# Nanobody mutations against an RlpA family protein

The target is a septal ring lytic transglycosylase RlpA family protein from Paenimyroides ceti, or possibly one domain of it.

Target sequence: MNLRYNPILLILISFIFIGCKSTQNKSKTSFKSEVFACYYHDKFNGRKTASGAKFSNHKLTAAHKTLAFGTKLRVTNVVNNKSVDVIVNDRGPFSKGLELDLSKKAFMKITDDKKHGRLKVTIEKLN

Starting nanobody, numbered sequentially: QVQLVESGGSLVQPGGSLRLSCAASGRTEDINVVGWFRQAPGKEREFVAAIDLRSGSPNYADSAKGRFTLSRDNTKNTVYLQMNSLKPDDTAVYYCAAELYTPRFGRYVKIYYWGQGTQVTVSS

Predicted structure:
Amino acid sequence: MNLRYNPILLILISFIFIGCKSTQNKSKTSFKSEVFACYYHDKFNGRKTASGAKFSNHKLTAAHKTLAFGTKLRVTNVVNNKSVDVIVNDRGPFSKGLELDLSKKAFMKITDDKKHGRLKVTIEKLN
Amino acid sequence: QVQLVESGGSLVQPGGSLRLSCAASGRTEDINVVGWFRQAPGKEREFVAAIDLRSGSPNYADSAKGRFTLSRDNTKNTVYLQMNSLKPDDTAVYYCAAELYTPRFGRYVKIYYWGQGTQVTVSS
């Protein structure tokens, strides 16, 4: 491997954004900022998700209306900059203004207040 | 606490129309959005359309725009999906889903209910 692609120049192009060019495959994915995420009630534990998986609030998963099942996301709370990685295995939320539902475990790993029911987040697609 | 029953799925010819119904029962006053999803053989369940019951605002997937219309009966807790100009690619099991906001806990915490599905087949 080489520098194929030599970072230097970019055009020469590709250098400078060392931190980012590297994510060229990643940068082709959707990226959403300043959107809202909620989480599931424990009453959903054990039920089937839209993917057919058995839901658990003890795993790191998410619902998204359109992303393929198996998509990996990094979700960052914009207030405290904490992040969690989740896998999409369900569909939702259906409401306007909500982008993502997290399992409770995922939500509680990044929340700035345990009493919050939703968080403003930035979402990166990792695969 | 909420039950959803879909009906209206049938075999139709290409170009035909069907109307699907999603009847909700139980604690229906807590439902904030009703949506339709579909799953064709070998494919993932995909969004078709949804209506926000508070605002009345619908939204449609690109594959549904111009051909499918949501409506509801104010008196029957029922949401309808009118499907026109059906194509073989519309063949799928169609699922109704409800999204609830649960105010008893003072938070936005989501509960989803799914129906059992109704088969739509557009034979070519």
């Amino acid at each position: 491997m080489n520098l194929r692609y030599n970072p230097i120049l970019l055009i020469l192009i590709s250098f400078i954004f060392i931190g980012c060019k590297s994510t060229q495959n990643k940068s082709k994915t959707s990226f959403k900022s300043e959107v809202f995420a909620c989480y599931y009630h424990d009453k959903f534990n054990g039920r089937k998700t839209a993917s057919g998986a058995k839901f658990s609030n003890h795993k790191l998963t998410a619902a998204h209306k359109t992303l393929a099942f198996g998509t990996k996301l990094r979700v960052t709370n914009v207030v405290n900059n904490k992040s969690v990685d989740v896998i999409v295995n369900d569909r939702g939320p259906f409401s306007k203004g909500l982008e993502l539902d997290l399992s409770k475990k995922a939500f509680m790993k990044i929340t700035d207040d345990k009493k919050h029911g939703r968080l403003k987040v930035t979402i990166e697609k990792l695969n | 606490q909420v039950q959803l029953v879909e009906s209206g799925g049938s075999l139709v010819q290409p170009g035909g129309s069907l109307r699907l119904s999603c009847a909700a029962s139980g604690r229906t006053e807590d439902i904030n959005v009703v949506g339709w999803f579909r799953q064709a053989p070998g494919k993932e369940r995909e969004f078709v359309a949804a209506i926000d019951l508070r605002s009345g605002s619908p939204n449609y997937a690109d594959s549904a725009k111009g051909r499918f219309t949501l409506s509801r009966d104010n008196t029957k807790n029922t949401v309808y999906l009118q499907m026109n100009s059906l194509k073989p690619d519309d063949t799928a099991v169609y699922y109704c889903a409800a999204e609830l906001y649960t105010p008893r806990f003072g938070r936005y915490v989501k509960i989803y209910y799914w129906g059992q599905g109704t088969q739509v087949t557009v034979s070519s």

All structures and binding effects here are computed predictions, and none was measured experimentally.

## Y112D

What happens when the binder's CDR3 takes Y112D? The calculation strongly disfavors it and finds no reliable pose. The tyrosine rests against target Y40, F44 and F94 and hydrogen-bonds to target D101. Aspartate probably fails to fill this aromatic site and brings a negative charge near another. The starting design remains the incumbent, the best so far.

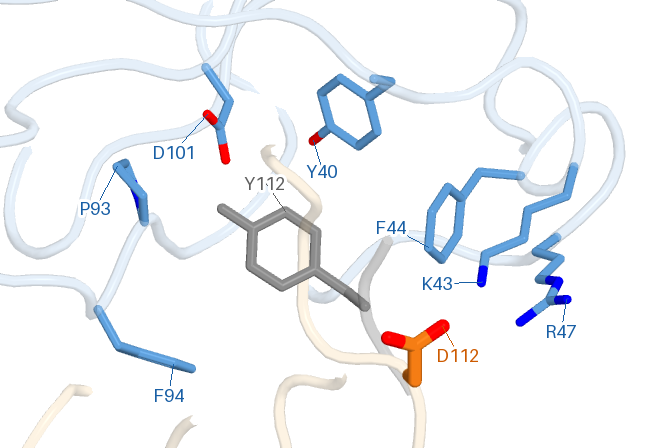
Y112D near target Y40, F44, F94 and D101, with the old side chain gray, the new one orange and target residues blue. Here and below, any dashes link polar atoms that lie close in one sampled model; a bond that most other predictions lack is treated as absent in the text.

## Y113F

How does the neighboring mutation Y113F fare? Predicted binding is essentially unchanged, so the incumbent stays. The binder's tyrosine only grazes target R47, while phenylalanine lies against it. The hydroxyl seems dispensable.

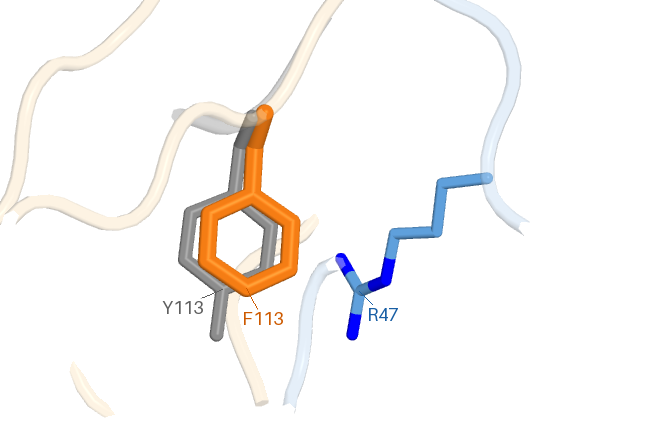
Y113F beside target R47.

## E99Y/V109I

What does E99Y/V109I do in CDR3? It is predicted to impair binding severely, with no dependable pose. In the incumbent, binder E99 hydrogen-bonds to target S95 and the backbone of F94, while binder V109 touches target Y39 and H41. A bulky tyrosine could disrupt those bonds, but this candidate cannot separate the two mutations.

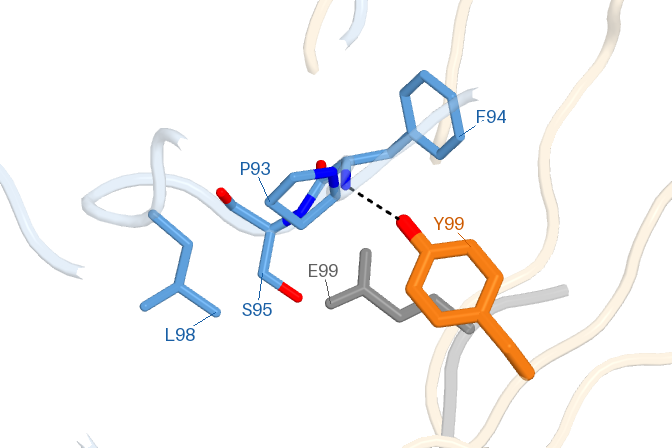
E99Y near target P93, F94, S95 and L98.

## Y112M/Y113Q

How does the binder respond to Y112M/Y113Q? This candidate comes out behind in the prediction. Methionine still touches target F44 and F94 but loses Y40 and the hydrogen bond to D101. Glutamine gains a hydrogen bond to target R47, while binder W114 loses contact with target F94. Losing the Y112 ring and hydroxyl is a plausible cause, though not an isolated one.

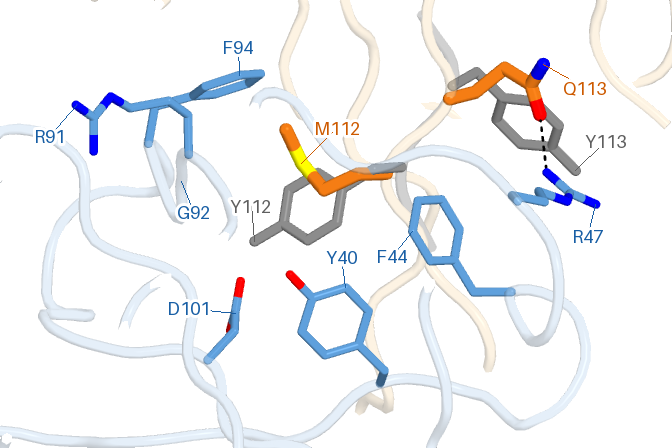
Y112M/Y113Q among target Y40, F44, R47, F94 and D101.

## F105G/R107S

What follows from F105G/R107S in CDR3? The calculation sees little difference, and the incumbent stands. Glycine gives up the phenylalanine's contact with target H41. Serine trades the arginine's hydrogen bond to target Y39 for one to the backbone of target K115. Neither large side chain appears essential, although opposing effects could cancel.

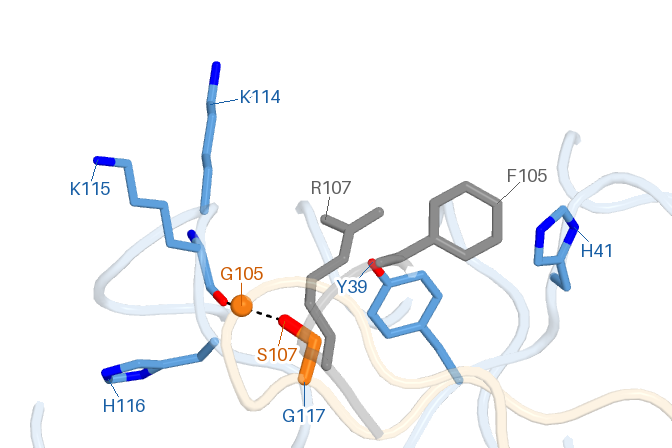
F105G/R107S near target Y39, H41 and K115.

## E99V

What is the effect of E99V? It is predicted to destabilize the complex. Valine still touches target F94 but cannot make the glutamate's hydrogen bonds to that residue's backbone and to S95. Nonpolar contact seems a poor substitute, even with a new contact between binder R107 and target H116.

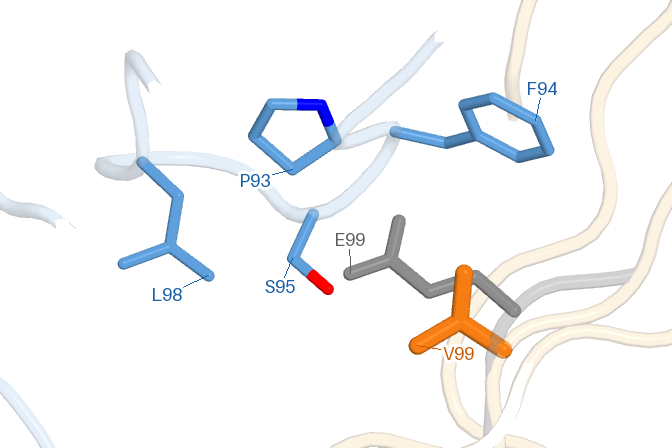
E99V beside target F94 and S95.

## V33S/R107V

Where does V33S/R107V, spanning CDR1 and CDR3, leave the design? It comes out ahead in the prediction and becomes the incumbent. Serine keeps the valine's contact with target F94 and hydrogen-bonds to S95, though that bond does not persist in later models. Binder V107 lies against target K115 instead of bonding to Y39, and binder Y101 gains contact with target L98. Removing a positive charge near a lysine may help, but neither mutation can be credited alone.

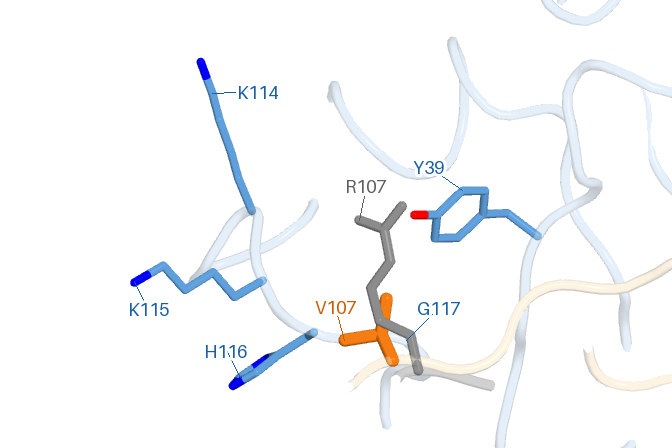
R107V near target Y39, K115, H116 and G117.

## G35M

What does G35M in CDR1 bring? The calculation disfavors it heavily and cannot place the binder with confidence. The glycine sits just within reach of target F94. Having no side chain, it probably leaves room for that ring, which methionine would crowd.

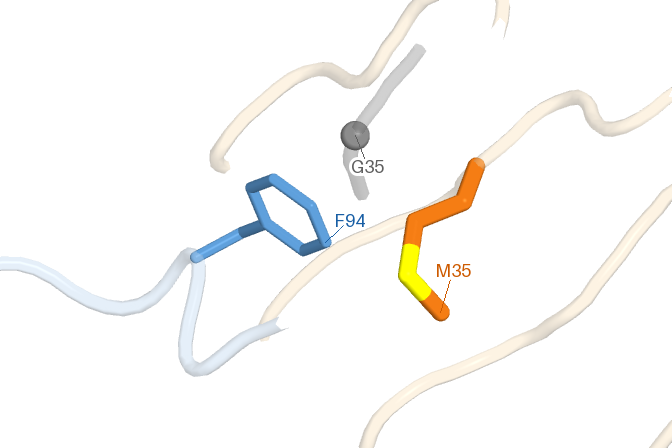
G35M beside target F94.

## I111L

Does I111L in CDR3 change the picture? Predicted binding hardly moves, and the mutation is not kept. Leucine retains the contact with target H41 and adds K43, while binder Y101 loses target L98. Either branched hydrophobic side chain seems to serve.

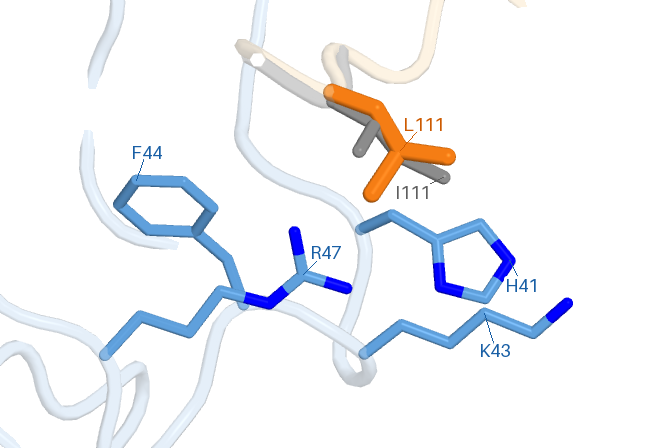
I111L near target H41, K43 and F44.

## Y101F

How is Y101F in CDR3 judged? It is favored by the calculation and joins the incumbent. The tyrosine hydrogen-bonds to target S95 and touches L98, whereas phenylalanine has no consistent target contact in this candidate. The contacts therefore do not explain the gain, although later models place the ring against L98.

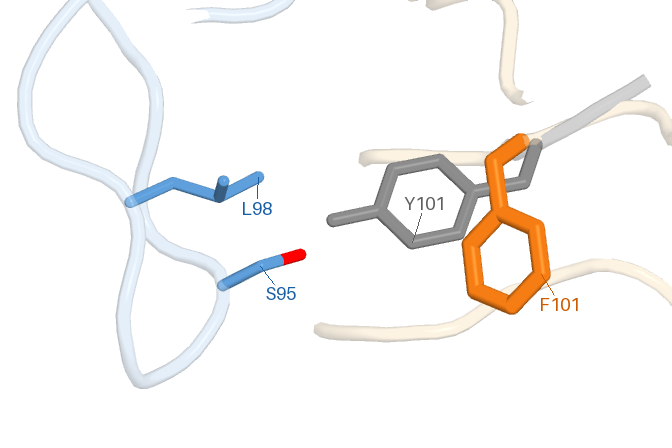
Y101F near target S95 and L98.

## S33M

What comes of S33M in CDR1? It is predicted to impair binding. Methionine touches target S95 as well as F94, but other contacts disappear: binder A50 with target F94, binder E99 packing with target S95, and binder V107 with target K115. The longer side chain may push its neighbors out of position.

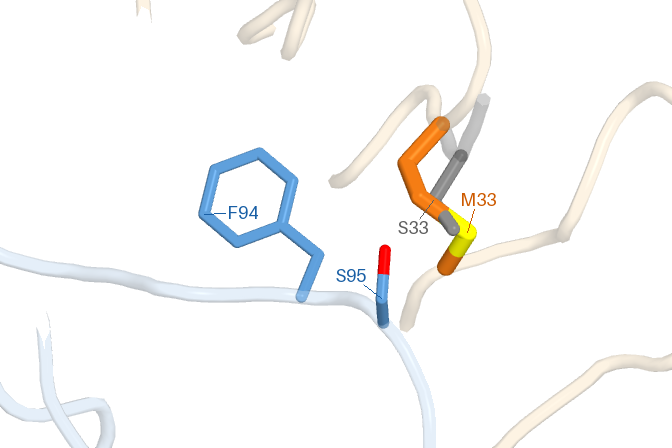
S33M beside target F94 and S95.

## S33T/G35F

And the CDR1 pair S33T/G35F? This candidate falls far behind in the prediction, with no trustworthy pose. Both binder positions lie by target F94, and both grow. Given the result for G35M, crowding at position 35 is the likelier cause, but threonine is not tested alone.

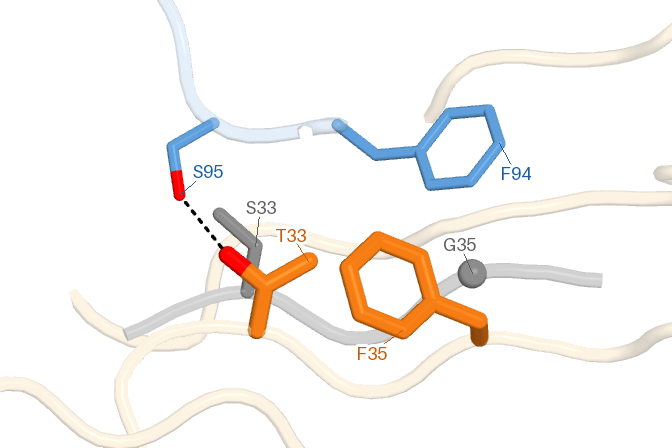
S33T/G35F near target F94 and S95.

## Y108N/K110T

What does the calculation make of Y108N/K110T in CDR3? It rates the pair about level with the incumbent, which stays. Binder position 108 only brushes the target before and after. Threonine replaces the lysine's salt bridge to target D101 with a hydrogen bond and keeps the backbone hydrogen bonds to target Y39 and H41. That backbone pairing may matter more than the charge.

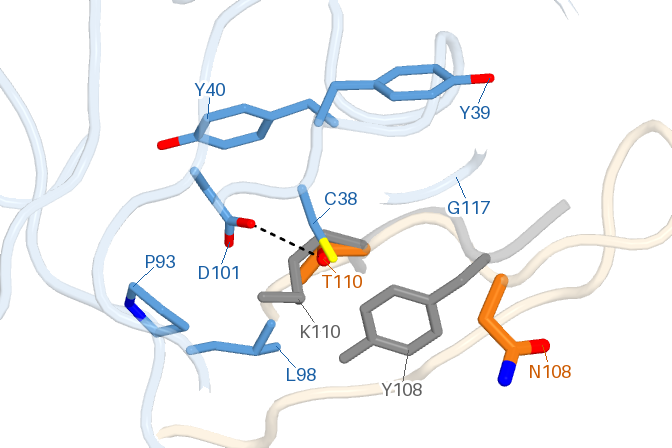
Y108N/K110T near target Y39, D101 and G117.

## T102I

How does T102I in CDR3 compare? It is predicted to stabilize the complex and is carried forward. Threonine has no lasting target contact, whereas isoleucine settles against target H41. The larger nonpolar side chain plausibly covers more of the histidine ring, outweighing the lost contact between binder V107 and target K115.

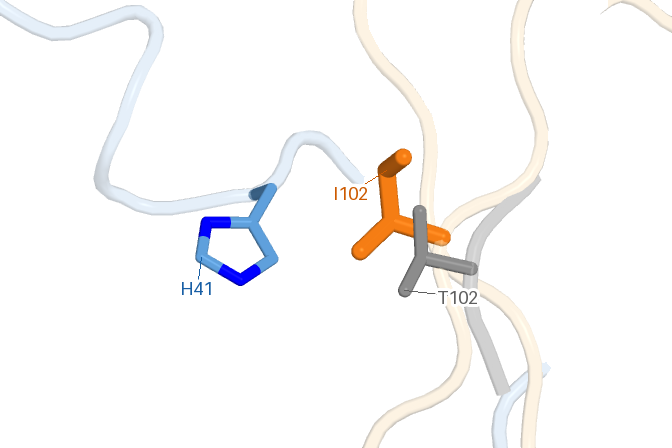
T102I beside target H41.

## E99H

What happens with E99H? The predicted loss in binding is large. The binder's glutamate packs against target P93, F94 and S95 and hydrogen-bonds to the F94 and S95 backbone and the S95 side chain. Histidine keeps the F94 contact and the side-chain bond but loses the backbone bonds, and binder F101 and I102 lose their contacts with target L98 and H41. A ring seems unable to reproduce the carboxylate's geometry.

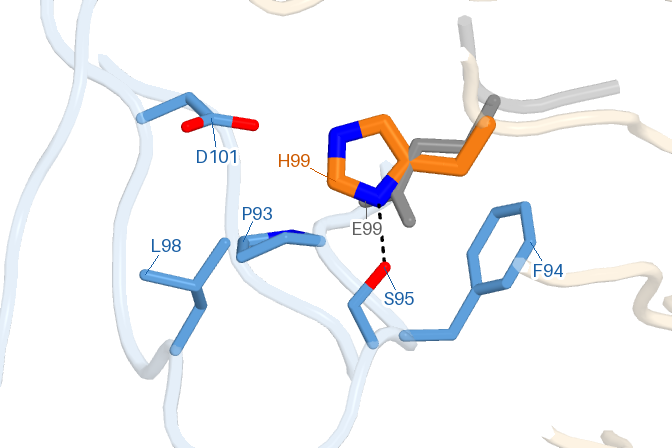
E99H near target P93, F94, S95 and L98.

## E99Q

How does the closer substitution E99Q fare? It is strongly disfavored by the calculation. Glutamine keeps hydrogen bonds to the target F94 backbone and S95 side chain, but loses the S95 backbone bond and the packing on that residue. Removing the like charge near target D101 evidently does not compensate. Both carboxylate oxygens can accept hydrogen bonds, which may explain why valine, histidine and glutamine all fall short.

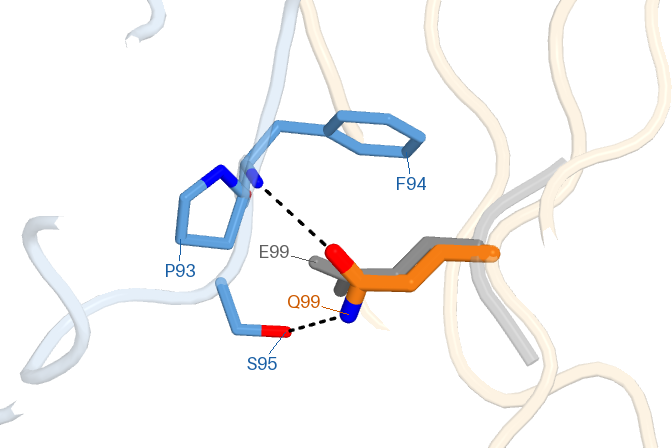
E99Q beside target P93, F94 and S95.

## The final design

The best design overall carries V33S/Y101F/T102I/R107V. It comes out far ahead of the start in the prediction, with a confidently modelled interface.

Final sequence: QVQLVESGGSLVQPGGSLRLSCAASGRTEDINSVGWFRQAPGKEREFVAAIDLRSGSPNYADSAKGRFTLSRDNTKNTVYLQMNSLKPDDTAVYYCAAELFIPRFGVYVKIYYWGQGTQVTVSS

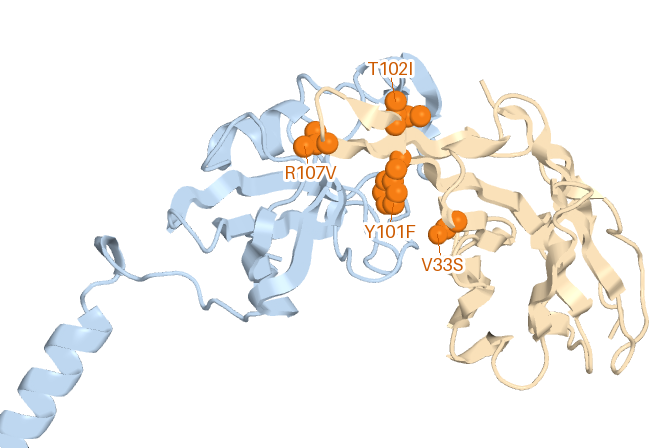
The final complex, with the target pale blue, the binder pale orange and side chains that differ from the start as orange spheres.

## What this target wants from a binder

The predictions favor a binder built around the target's P93–S95 loop. They call for glutamate at binder position 99 to accept hydrogen bonds there, and tyrosine at 112 to meet target Y40, F44, F94 and D101. Glycine at binder 35 and a small residue at 33 appear to leave room for target F94.

Along CDR3, the calculation prefers phenylalanine at 101 and isoleucine at 102, the latter against target H41. Valine at 107 is favored together with serine at 33. The backbone of binder 110 pairs with target Y39 and H41, while the side chains at 105, 108, 110, 111 and 113 seem tolerant of the changes tried. Framework residues F37, E44, R45 and W114 also meet target R91 in the model, E44 through a salt bridge, but their importance is untested.

The predictions argue against adding bulk at binder 33 or 35, removing the aromatic ring at 112, or replacing E99, even with glutamine.